# An antibody Fv against ribonuclease P protein component 2

The target was ribonuclease P protein component 2 from Euryarchaeota: MKNLPSSLRERKRYVAFEVLSAEKISRSELINEILASASSLLGDVGANLCNLWVLNFDGKRGVLRCAHDRVSMVRAALATINRVQGVRVGIHVLGTSGTVKKITETFMIQVDHTP

The starting Fv, numbered sequentially along each chain: VH: EVQLVQSGPEVKKPGASIKVSCRASGYTISVYNTTWVRQAPGQGLEWMGWILIALRMRNSAQKFQGRVTMTTDTSTSTAYMEVRSLRSDDTAVYYCARGGLLDDDDDGPDYWGQGTLVTVSS VL: DIVMTQSPLSLPVTLGQPASISCRSSRGLVHEMMPFLINWFQQRPGQSPRRLIHNVSNRDSGVPDRFSGSGSRTDFTLKISRVEAEDVGVYYCMQDFEDPYTFGQGTKVEIK

The two are predicted to dock like this:
């Protein structure tokens, strides 16, 4: 992996999202629900091809990583989720990017004015 | 070389607040998770929370929510952790540590500060 | 919260002999599509913790190869193949799968 040109490495996309709910949602239960939704829509093989991983999640906002050519499928999987562990939720995609820097600069900067 | 240098020891009275600083060098503080851990005298390690300022995200253990604030000043490469409404059982060594880079499978804290002893006594 | 339980809590060892520390989680820390998220730390007397192992079995840079980690699901192990005098200290496992991140109680390793 280290010796390959960057153009041959696994390419990734990042999806910034927020969870609209009355309660904070645990990372592990959110991951479980995302994987379940992807499997329901795409089958187990299709879900595996998405290479999904929730990178950071604070109970309301997060970033996930997926295969670069699976963003539309991942957005569909997120859109079908309406409950996590019995708590009613909606998942809104804030934006997508090929780099972490762009996702922070474009989609995540609007919130932090506090010390 | 990666280093985290924390502010010096402090003695506080119950009800006061403490703000511990953690100056990072050798890396870009904004794109790494900064993790806070404390250790009461003779006790084990207790995770307090993390901050990742590049995503403007933070989280803390439920027992600290409402009285712990974590911030980062990227212009000075310094993370801060404030504990309000101190009690005697908040007496501990407080550590900052560098957590994971966002696009890295390694999220655990790899480099640690020297620790800041905070003593809360009347 | 995920509880991490270490065994033993006190481990007297003879120089040059192997040592083994167990860490058990209160729930599975492995998903088919997620990496293992167990870390091991060493805290020498009077010092800050030092990470030895990340992601179950990956040795950190500069950590001697006598340290190794293994395990899966709920059961994880740190091994020291030949204990040296400098290995005295307290060892902690930690999960970073779910907030709050949690440590085991610590295992105090000391020379007999």
């Amino acid at each position: 992996m280290k010796n390959l040109p960057s153009s041959l490495r696994e390419r990734k996309r990042y999806v910034a999202f927020e969870v609209l709910s009355a309660e904070k949602i645990s990372r592990s239960e959110l991951i479980n629900e995302i994987l379940a939704s992807a499997s329901s829509l795409l089958g187990d093989v299709g879900a595996n091809l998405c290479n999904l991983w929730v990178l950071n999640f604070d109970g309301k906002r997060g970033v996930l990583r997926c295969a670069h050519d699976r963003v539309s499928m991942v957005r569909a999987a997120l859109a079908t989720i309406n409950r996590v562990q019995g708590v009613r939720v909606g998942i809104h995609v804030l934006g997508t990017s090929g780099t972490v820097k762009k996702i922070t600069e474009t989609f995540m900067i609007q919130v932090d004015h506090t010390p | 070389e990666v280093q985290l240098v924390q502010s010096g020891p402090e003695v506080k009275k119950p009800g006061a607040s403490i703000k511990v600083s953690c100056r990072a060098s050798g890396y870009t503080i904004s794109v790494y998770n900064t993790t806070w851990v404390r250790q009461a005298p003779g006790q084990g390690l207790e995770w307090m929370g993390w901050i990742l300022i590049a995503l403007r995200m933070r989280n803390s253990a439920q027992k600290f929510q409402g009285r712990v604030t974590m911030t980062t000043d990227t212009s000075t490469s310094t993370a801060y952790m404030e504990v309000r409404s101190l009690r005697s059982d908040d007496t501990a060594v407080y550590y900052c540590a560098r957590g994971g880079l966002l696009d890295d499978d390694d999220d655990g804290p790899d480099y640690w500060g020297q620790g800041t002893l905070v003593t809360v006594s009347s | 919260d995920i509880v991490m339980t270490q065994s033993p809590l006190s481990l007297p060892v003879t120089l040059g002999q192997p040592a083994s520390i167990s860490c058990r989680s209160s729930r599975g820390l492995v998903h088919e599509m997620m990496p293992f998220l167990i870390n091991w730390f060493q805290q020498r007397p009077g010092q800050s913790p030092r990470r030895l192992i990340h992601n179950v079995s990956n040795r950190d840079s500069g950590v001697p190869d006598r340290f190794s980690g293994s395990g899966s699901r709920t059961d994880f192990t740190l091994k020291i193949s030949r204990v040296e005098a400098e290995d005295v200290g307290v060892y902690y496992c930690m999960q970073d799968f779910e907030d709050p991140y949690t440590f085991g109680q610590g295992t105090k390793v000391e020379i007999k």

Every structure and outcome here was computed, and none was measured.

## CDR-H2 and the target's sheet

The first mutant combined heavy A54L and L55V with light E98K. Heavy Ala54 had rested on target Thr104, heavy Leu55 on Asn56, Val63 and Thr104, and light Glu98 had hydrogen-bonded to Ser28. Given these mutations, binding was expected to diminish. No reliable pose emerged, though crowding at heavy 54 or reversing the charge at light 98 could have been responsible.

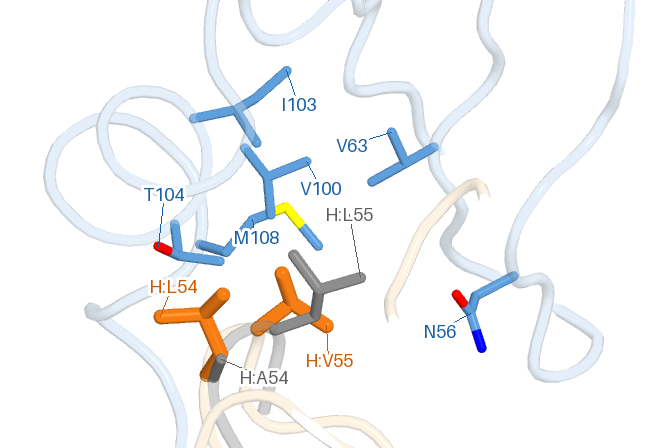
Heavy L55V and A54L overlaid on the parent pose near target Asn56, Val63 and Thr104, with old side chains gray, new ones orange and target residues blue. In every panel, a dashed line is a polar contact in that particular model; the text follows the consensus of the predictions, so the two can differ.

Heavy L55W, R58G and N59H replaced that same leucine, an arginine grazing target Asp58 and an asparagine hydrogen-bonded to Lys24. They left the Fv about as sticky in the prediction, and the parent sequence stayed. Heavy Trp55 reached target Ile103 and Phe107, Gly58 made a backbone hydrogen bond to Asp58, and His59 kept the Lys24 bond. Position 55 apparently had room for a large ring.

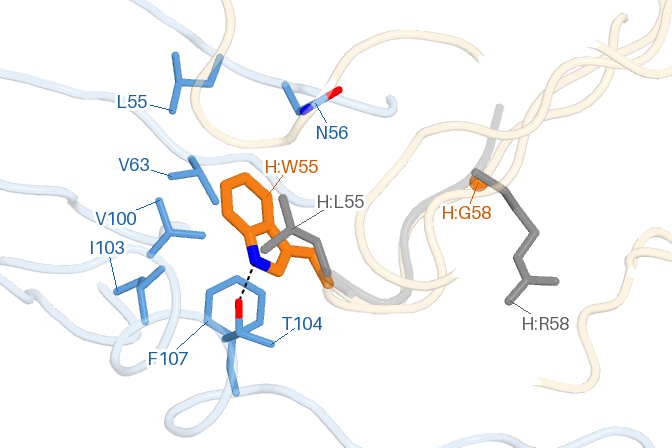
Heavy L55W and R58G, with target Val63, Ile103, Thr104 and Phe107.

Heavy A54I, R56K and N59H altered residues touching target Thr104, Met108 and Lys24, respectively. The mutant showed a predicted loss in affinity, and its placement was uncertain. Since His59 had been tolerated before, suspicion fell on the bulkier Ile54 or on Lys56.

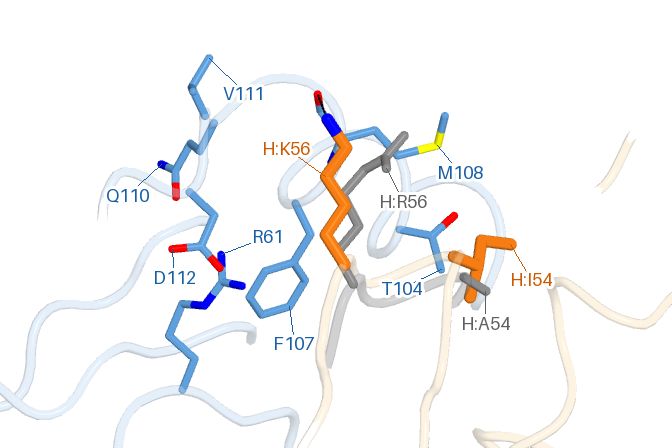
Heavy R56K and A54I, with target Arg61, Thr104 and Met108.

Next came heavy M57L and R58K with light E98D. Heavy Met57 had lain across target Asn56, Phe57, Asp58, Arg61 and Gly62, heavy Arg58 had brushed Asp58, and light Glu98 had bonded to Ser28. The modelled interaction was favoured, and this became the parent sequence. Heavy Leu57 exchanged Phe57 and Gly62 for Met108, while light Asp98 hydrogen-bonded to Ser26, Ser28 and the backbone of Arg27 and Ser28. A short carboxylate plausibly suited the start of this helix, where backbone NH groups need partners, although no mutation was tested alone.

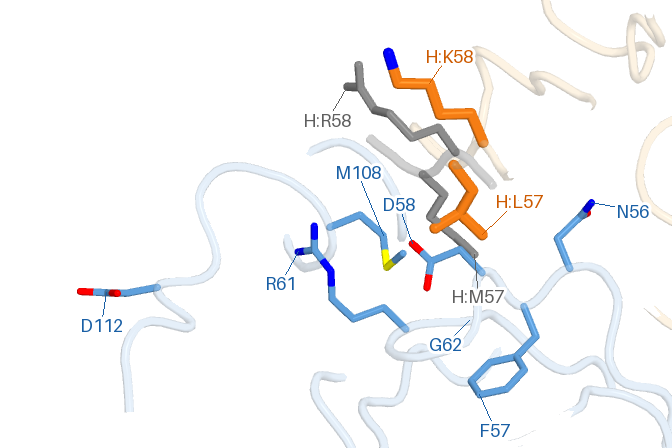
Heavy M57L and R58K, with target Asn56, Asp58, Arg61 and Met108.

Heavy N33Y, L52Y and N59V changed a glancing contact with target Asn56, a closer one with the same residue, and packing on Asp58. Expected binding was greatly diminished, with no dependable pose. Two tyrosines may have overfilled the space around Asn56.

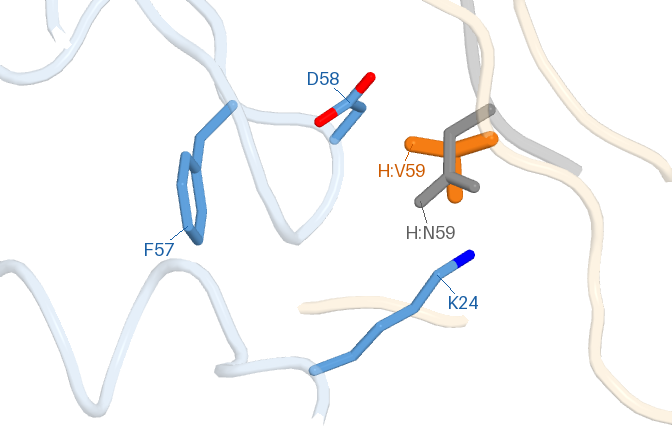
Heavy N59V, with target Lys24, Phe57 and Asp58.

## Heavy and light loops across the sheet and helix

Another mutant carried heavy L55N and D104Q with light F97E. Heavy Leu55 had touched target Asn56 and Val63, heavy Asp104 had no stable partner, and light Phe97 had met Arg27 and Ser28. These mutations made the Fv less sticky in the model. Light Glu97 preserved its contacts, but heavy Asn55 gave up nonpolar packing for a hydrogen bond to Asn56, probably a poor trade. Heavy Asp103 also lost salt bridges to target Lys12 and Arg65.

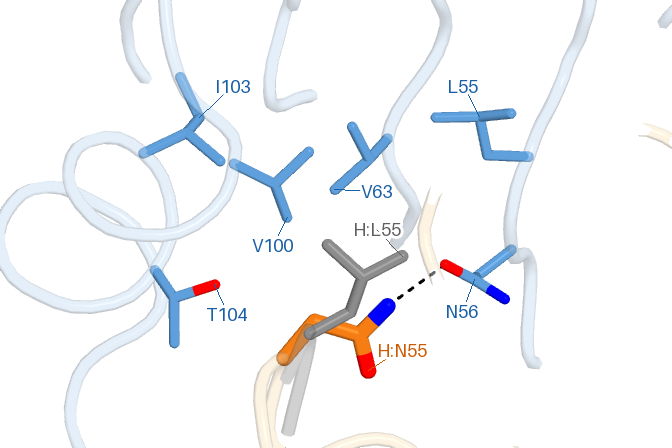
Heavy L55N, with target Asn56, Val63 and Val100.

Heavy W50Y came with light R27N and N58Q. Heavy Trp50 had leaned on target Asn56, light Arg27 had hydrogen-bonded to Ser28, and light Asn58 had no lasting contact. Predicted affinity fell far below that of the parent sequence. Without a trustworthy pose, shortening the two contacting side chains was only a possible cause.

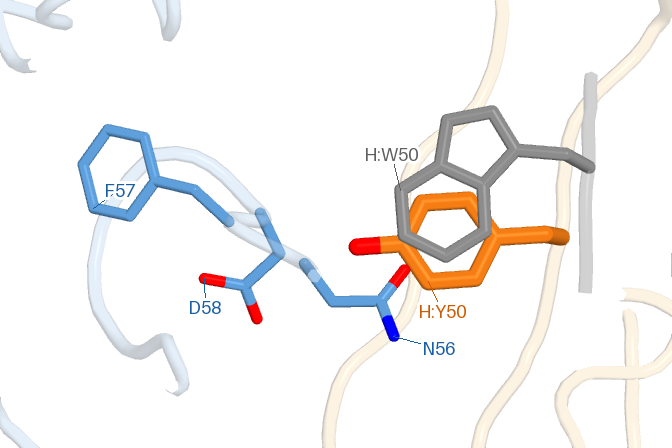
Heavy W50Y, with target Asn56, Phe57 and Asp58.

Heavy A54S and L57D were joined by light H31Y. Heavy Ala54 had bonded through its backbone to target Thr104, heavy Leu57 had occupied the patch between Asn56 and Met108, and light His31 had touched Leu35. The interaction was computed to be strongly disfavoured, and the pose was unresolved. Putting an aspartate beside target Asp58 may have added repulsion while sacrificing packing.

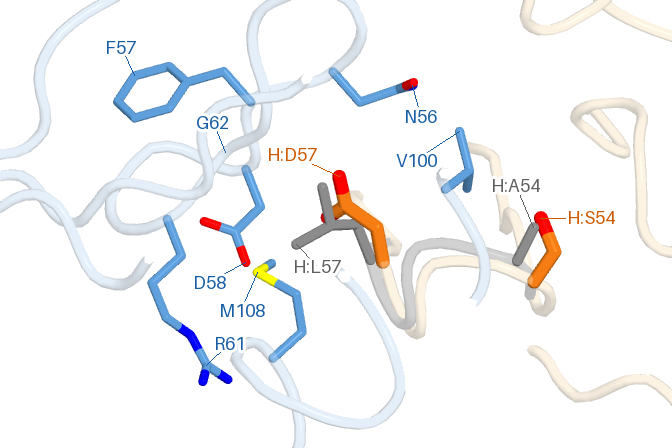
Heavy L57D and A54S overlaid on the parent pose, with target Asn56, Asp58, Arg61 and Met108.

Heavy D104L with light H31M and P35E replaced an unengaged aspartate and residues lying against target Leu35 and Trp53. The model expected much weaker binding and could not place the Fv with confidence. Any of the three might have contributed, so the cause remained open.

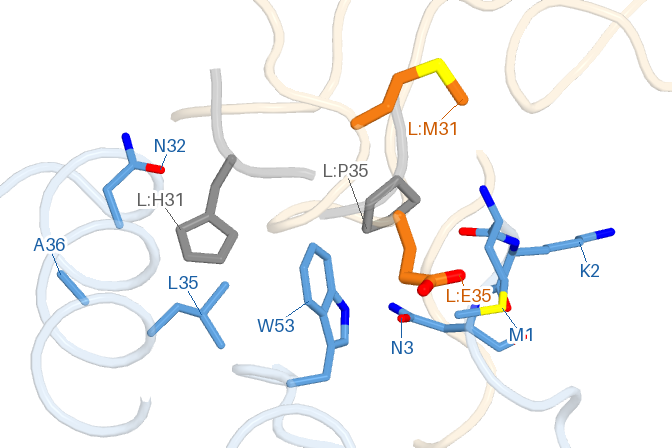
Light H31M and P35E overlaid on the parent pose, with target Asn32, Leu35 and Trp53.

## CDR-H3 and its neighbouring loops

Heavy V31D, L102A and D105H followed. Val31 had no regular partner, Leu102 had packed against target Val100, and Asp105 had skimmed Asn3. The mutations rendered the Fv stickier in the prediction and were carried forward. The pose shifted: heavy His105 settled against target Trp53, and heavy Asp103 gained a backbone bond to Arg65 while losing its bonds to Lys12 and Tyr14. The smaller Ala102 may have allowed this repositioning, with histidine offering a ring to the tryptophan.

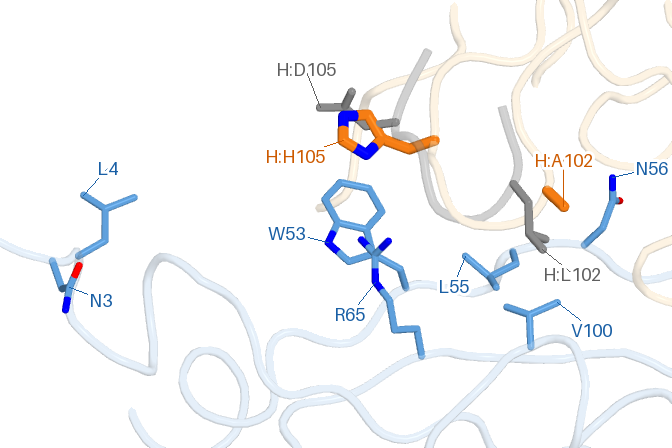
Heavy D105H and L102A, with target Trp53, Leu55, Arg65 and Val100.

Heavy R56A and L57I came with light D98N. Heavy Arg56 had engaged target Arg61, Thr104 and Met108, heavy Leu57 its neighbouring patch, and light Asp98 the stretch from Ser26 to Ser28. A large loss in affinity was predicted, with no credible pose. Even the conservative-looking mutations could have mattered, since isoleucine branches nearer the backbone and asparagine lacks aspartate's charge.

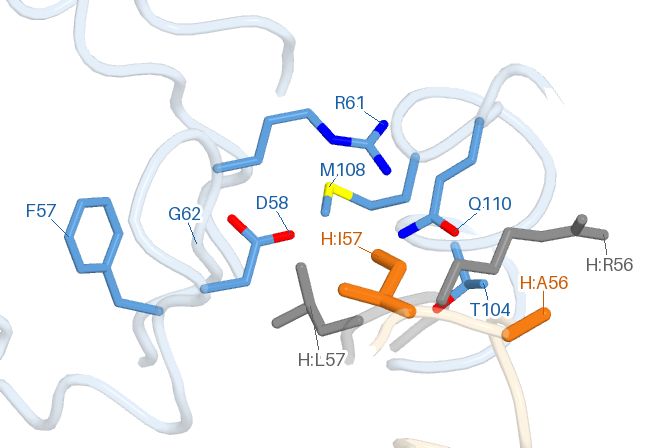
Heavy L57I and R56A overlaid on the parent pose, with target Asp58, Arg61, Thr104 and Met108.

Heavy L55F was combined with light E32R and P35R. Heavy Leu55 by then touched only target Val63, light Glu32 was unengaged, and light Pro35 rested on Trp53. The computed interaction was favoured, giving a new parent sequence. Heavy Phe55 spanned target Leu55, Val63 and Val100. Light Arg32 hydrogen-bonded to Ser39 and the Leu35 backbone and formed a salt bridge with Asp44, whereas light Arg35 found no steady partner. Fuller nonpolar packing and complementary charge probably both helped.

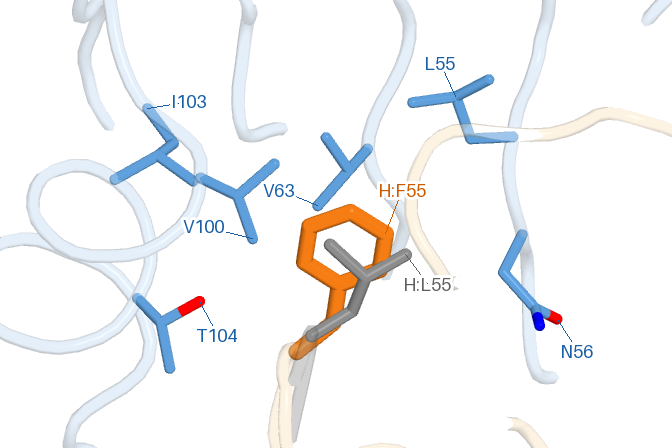
Heavy L55F, with target Leu55, Val63 and Val100.

## The light chain and the helix from target Arg27

Heavy D104L returned, with light D96P and D99I. Heavy Asp104 had grazed target Leu55 and Arg65, while light Asp96 and Asp99 held target Arg27 by a backbone bond and a salt bridge, respectively. Binding was expected to diminish sharply. Heavy Leu104 remained peripheral and light Pro96 kept the backbone bond, but light Ile99 only brushed Phe57. The lost salt bridge was a likely cost, compounded perhaps by removing three negative charges near basic residues.

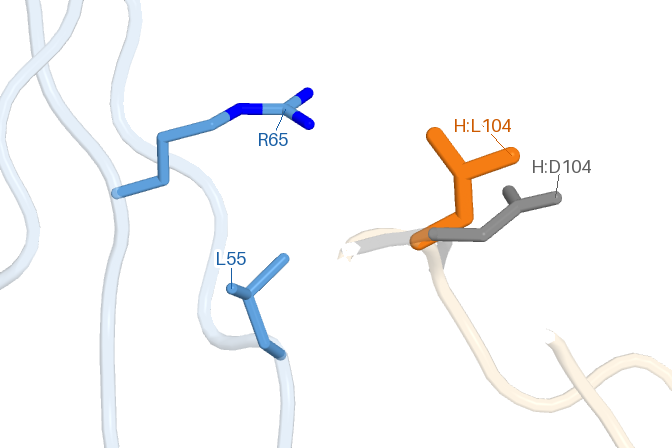
Heavy D104L, with target Leu55 and Arg65.

Heavy F55M and D107M came with light H31T. Heavy Phe55 had filled the patch around target Val63, heavy Asp107 had formed a salt bridge with Arg27, and light His31 had touched Ile31 and Asn32. The modelled Fv became less sticky. Heavy Met55 still packed and light Thr31 retained Ile31, but target Arg27 lost its bonds to heavy 107, light Asp99 and light Tyr101. That unravelling seemed the likeliest explanation.

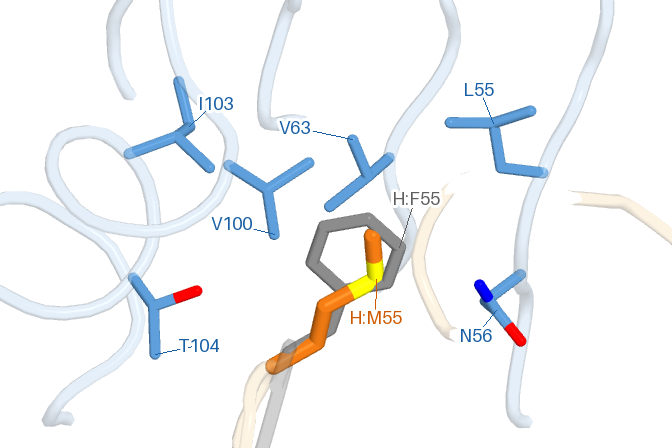
Heavy F55M, with target Asn56, Val63 and Val100.

Light H31D, L37Y and I38L replaced the histidine against target Ile31 and Asn32 and two residues without persistent contacts. The mutant gained predicted affinity over the parent sequence and was kept. Light Asp31 touched target Leu35, Tyr37 grazed Ile31 and Trp53, and Leu38 stayed unengaged. These modest contacts did not explain the gain, although heavy His105 also acquired a hydrogen bond to target Arg65.

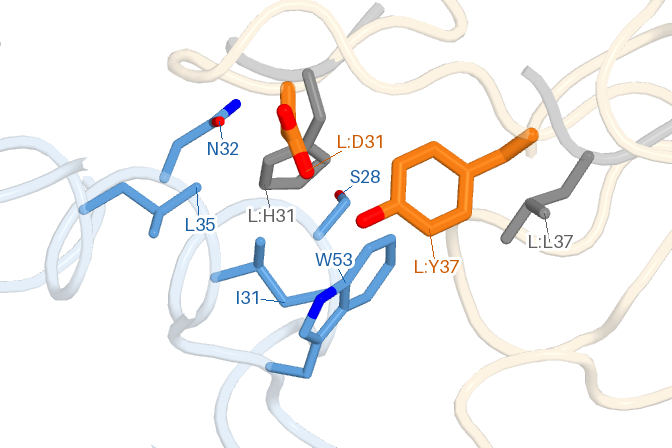
Light H31D and L37Y, with target Ile31, Asn32, Leu35 and Trp53.

## What the target wanted from a binder

That last mutant was the best overall, with a confidently modelled interface and far better predicted binding than the start: VH: EVQLVQSGPEVKKPGASIKVSCRASGYTISDYNTTWVRQAPGQGLEWMGWILIAFRLKNSAQKFQGRVTMTTDTSTSTAYMEVRSLRSDDTAVYYCARGGLADDHDDGPDYWGQGTLVTVSS VL: DIVMTQSPLSLPVTLGQPASISCRSSRGLVDRMMRFYLNWFQQRPGQSPRRLIHNVSNRDSGVPDRFSGSGSRTDFTLKISRVEAEDVGVYYCMQDFDDPYTFGQGTKVEIK

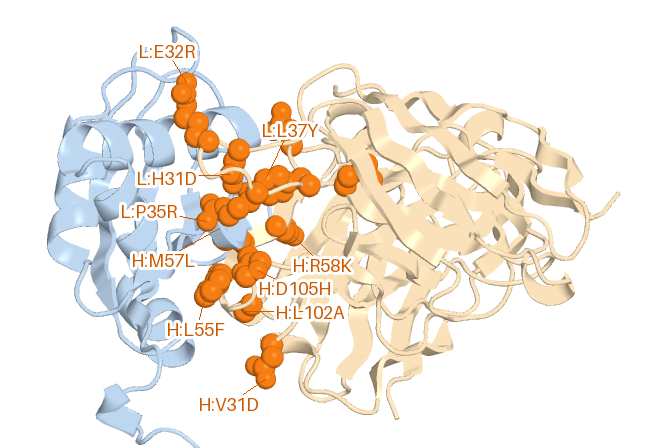
The final complex, with the target pale blue, the Fv pale orange and side chains differing from the start as orange spheres.

The predictions favoured a nonpolar CDR-H2 face: phenylalanine at heavy 55 against target Leu55, Val63, Val100 and Ile103, leucine at heavy 57 between Asn56 and Met108, and tryptophan at heavy 50. Small Ala54 and long Arg56 completed that face beside target Thr104. In CDR-H3, Asp103 and His105 supplied hydrogen bonds and packing around target Tyr14, Trp53 and Arg65.

Around target Ser26, Arg27 and Ser28, the predictions favoured carboxylates, particularly light Asp98 and heavy Asp107. Farther along that helix, the long side chains of light Arg32 and Met33 covered target Leu35, and light Arg35 finally lay against Trp53.

The patterns to avoid were added bulk at heavy 54 or around target Asn56, small or polar residues at heavy 55, an acid at heavy 57, and removal of the acids near target Arg27. Because mutations always came in threes, each preference remained an inference.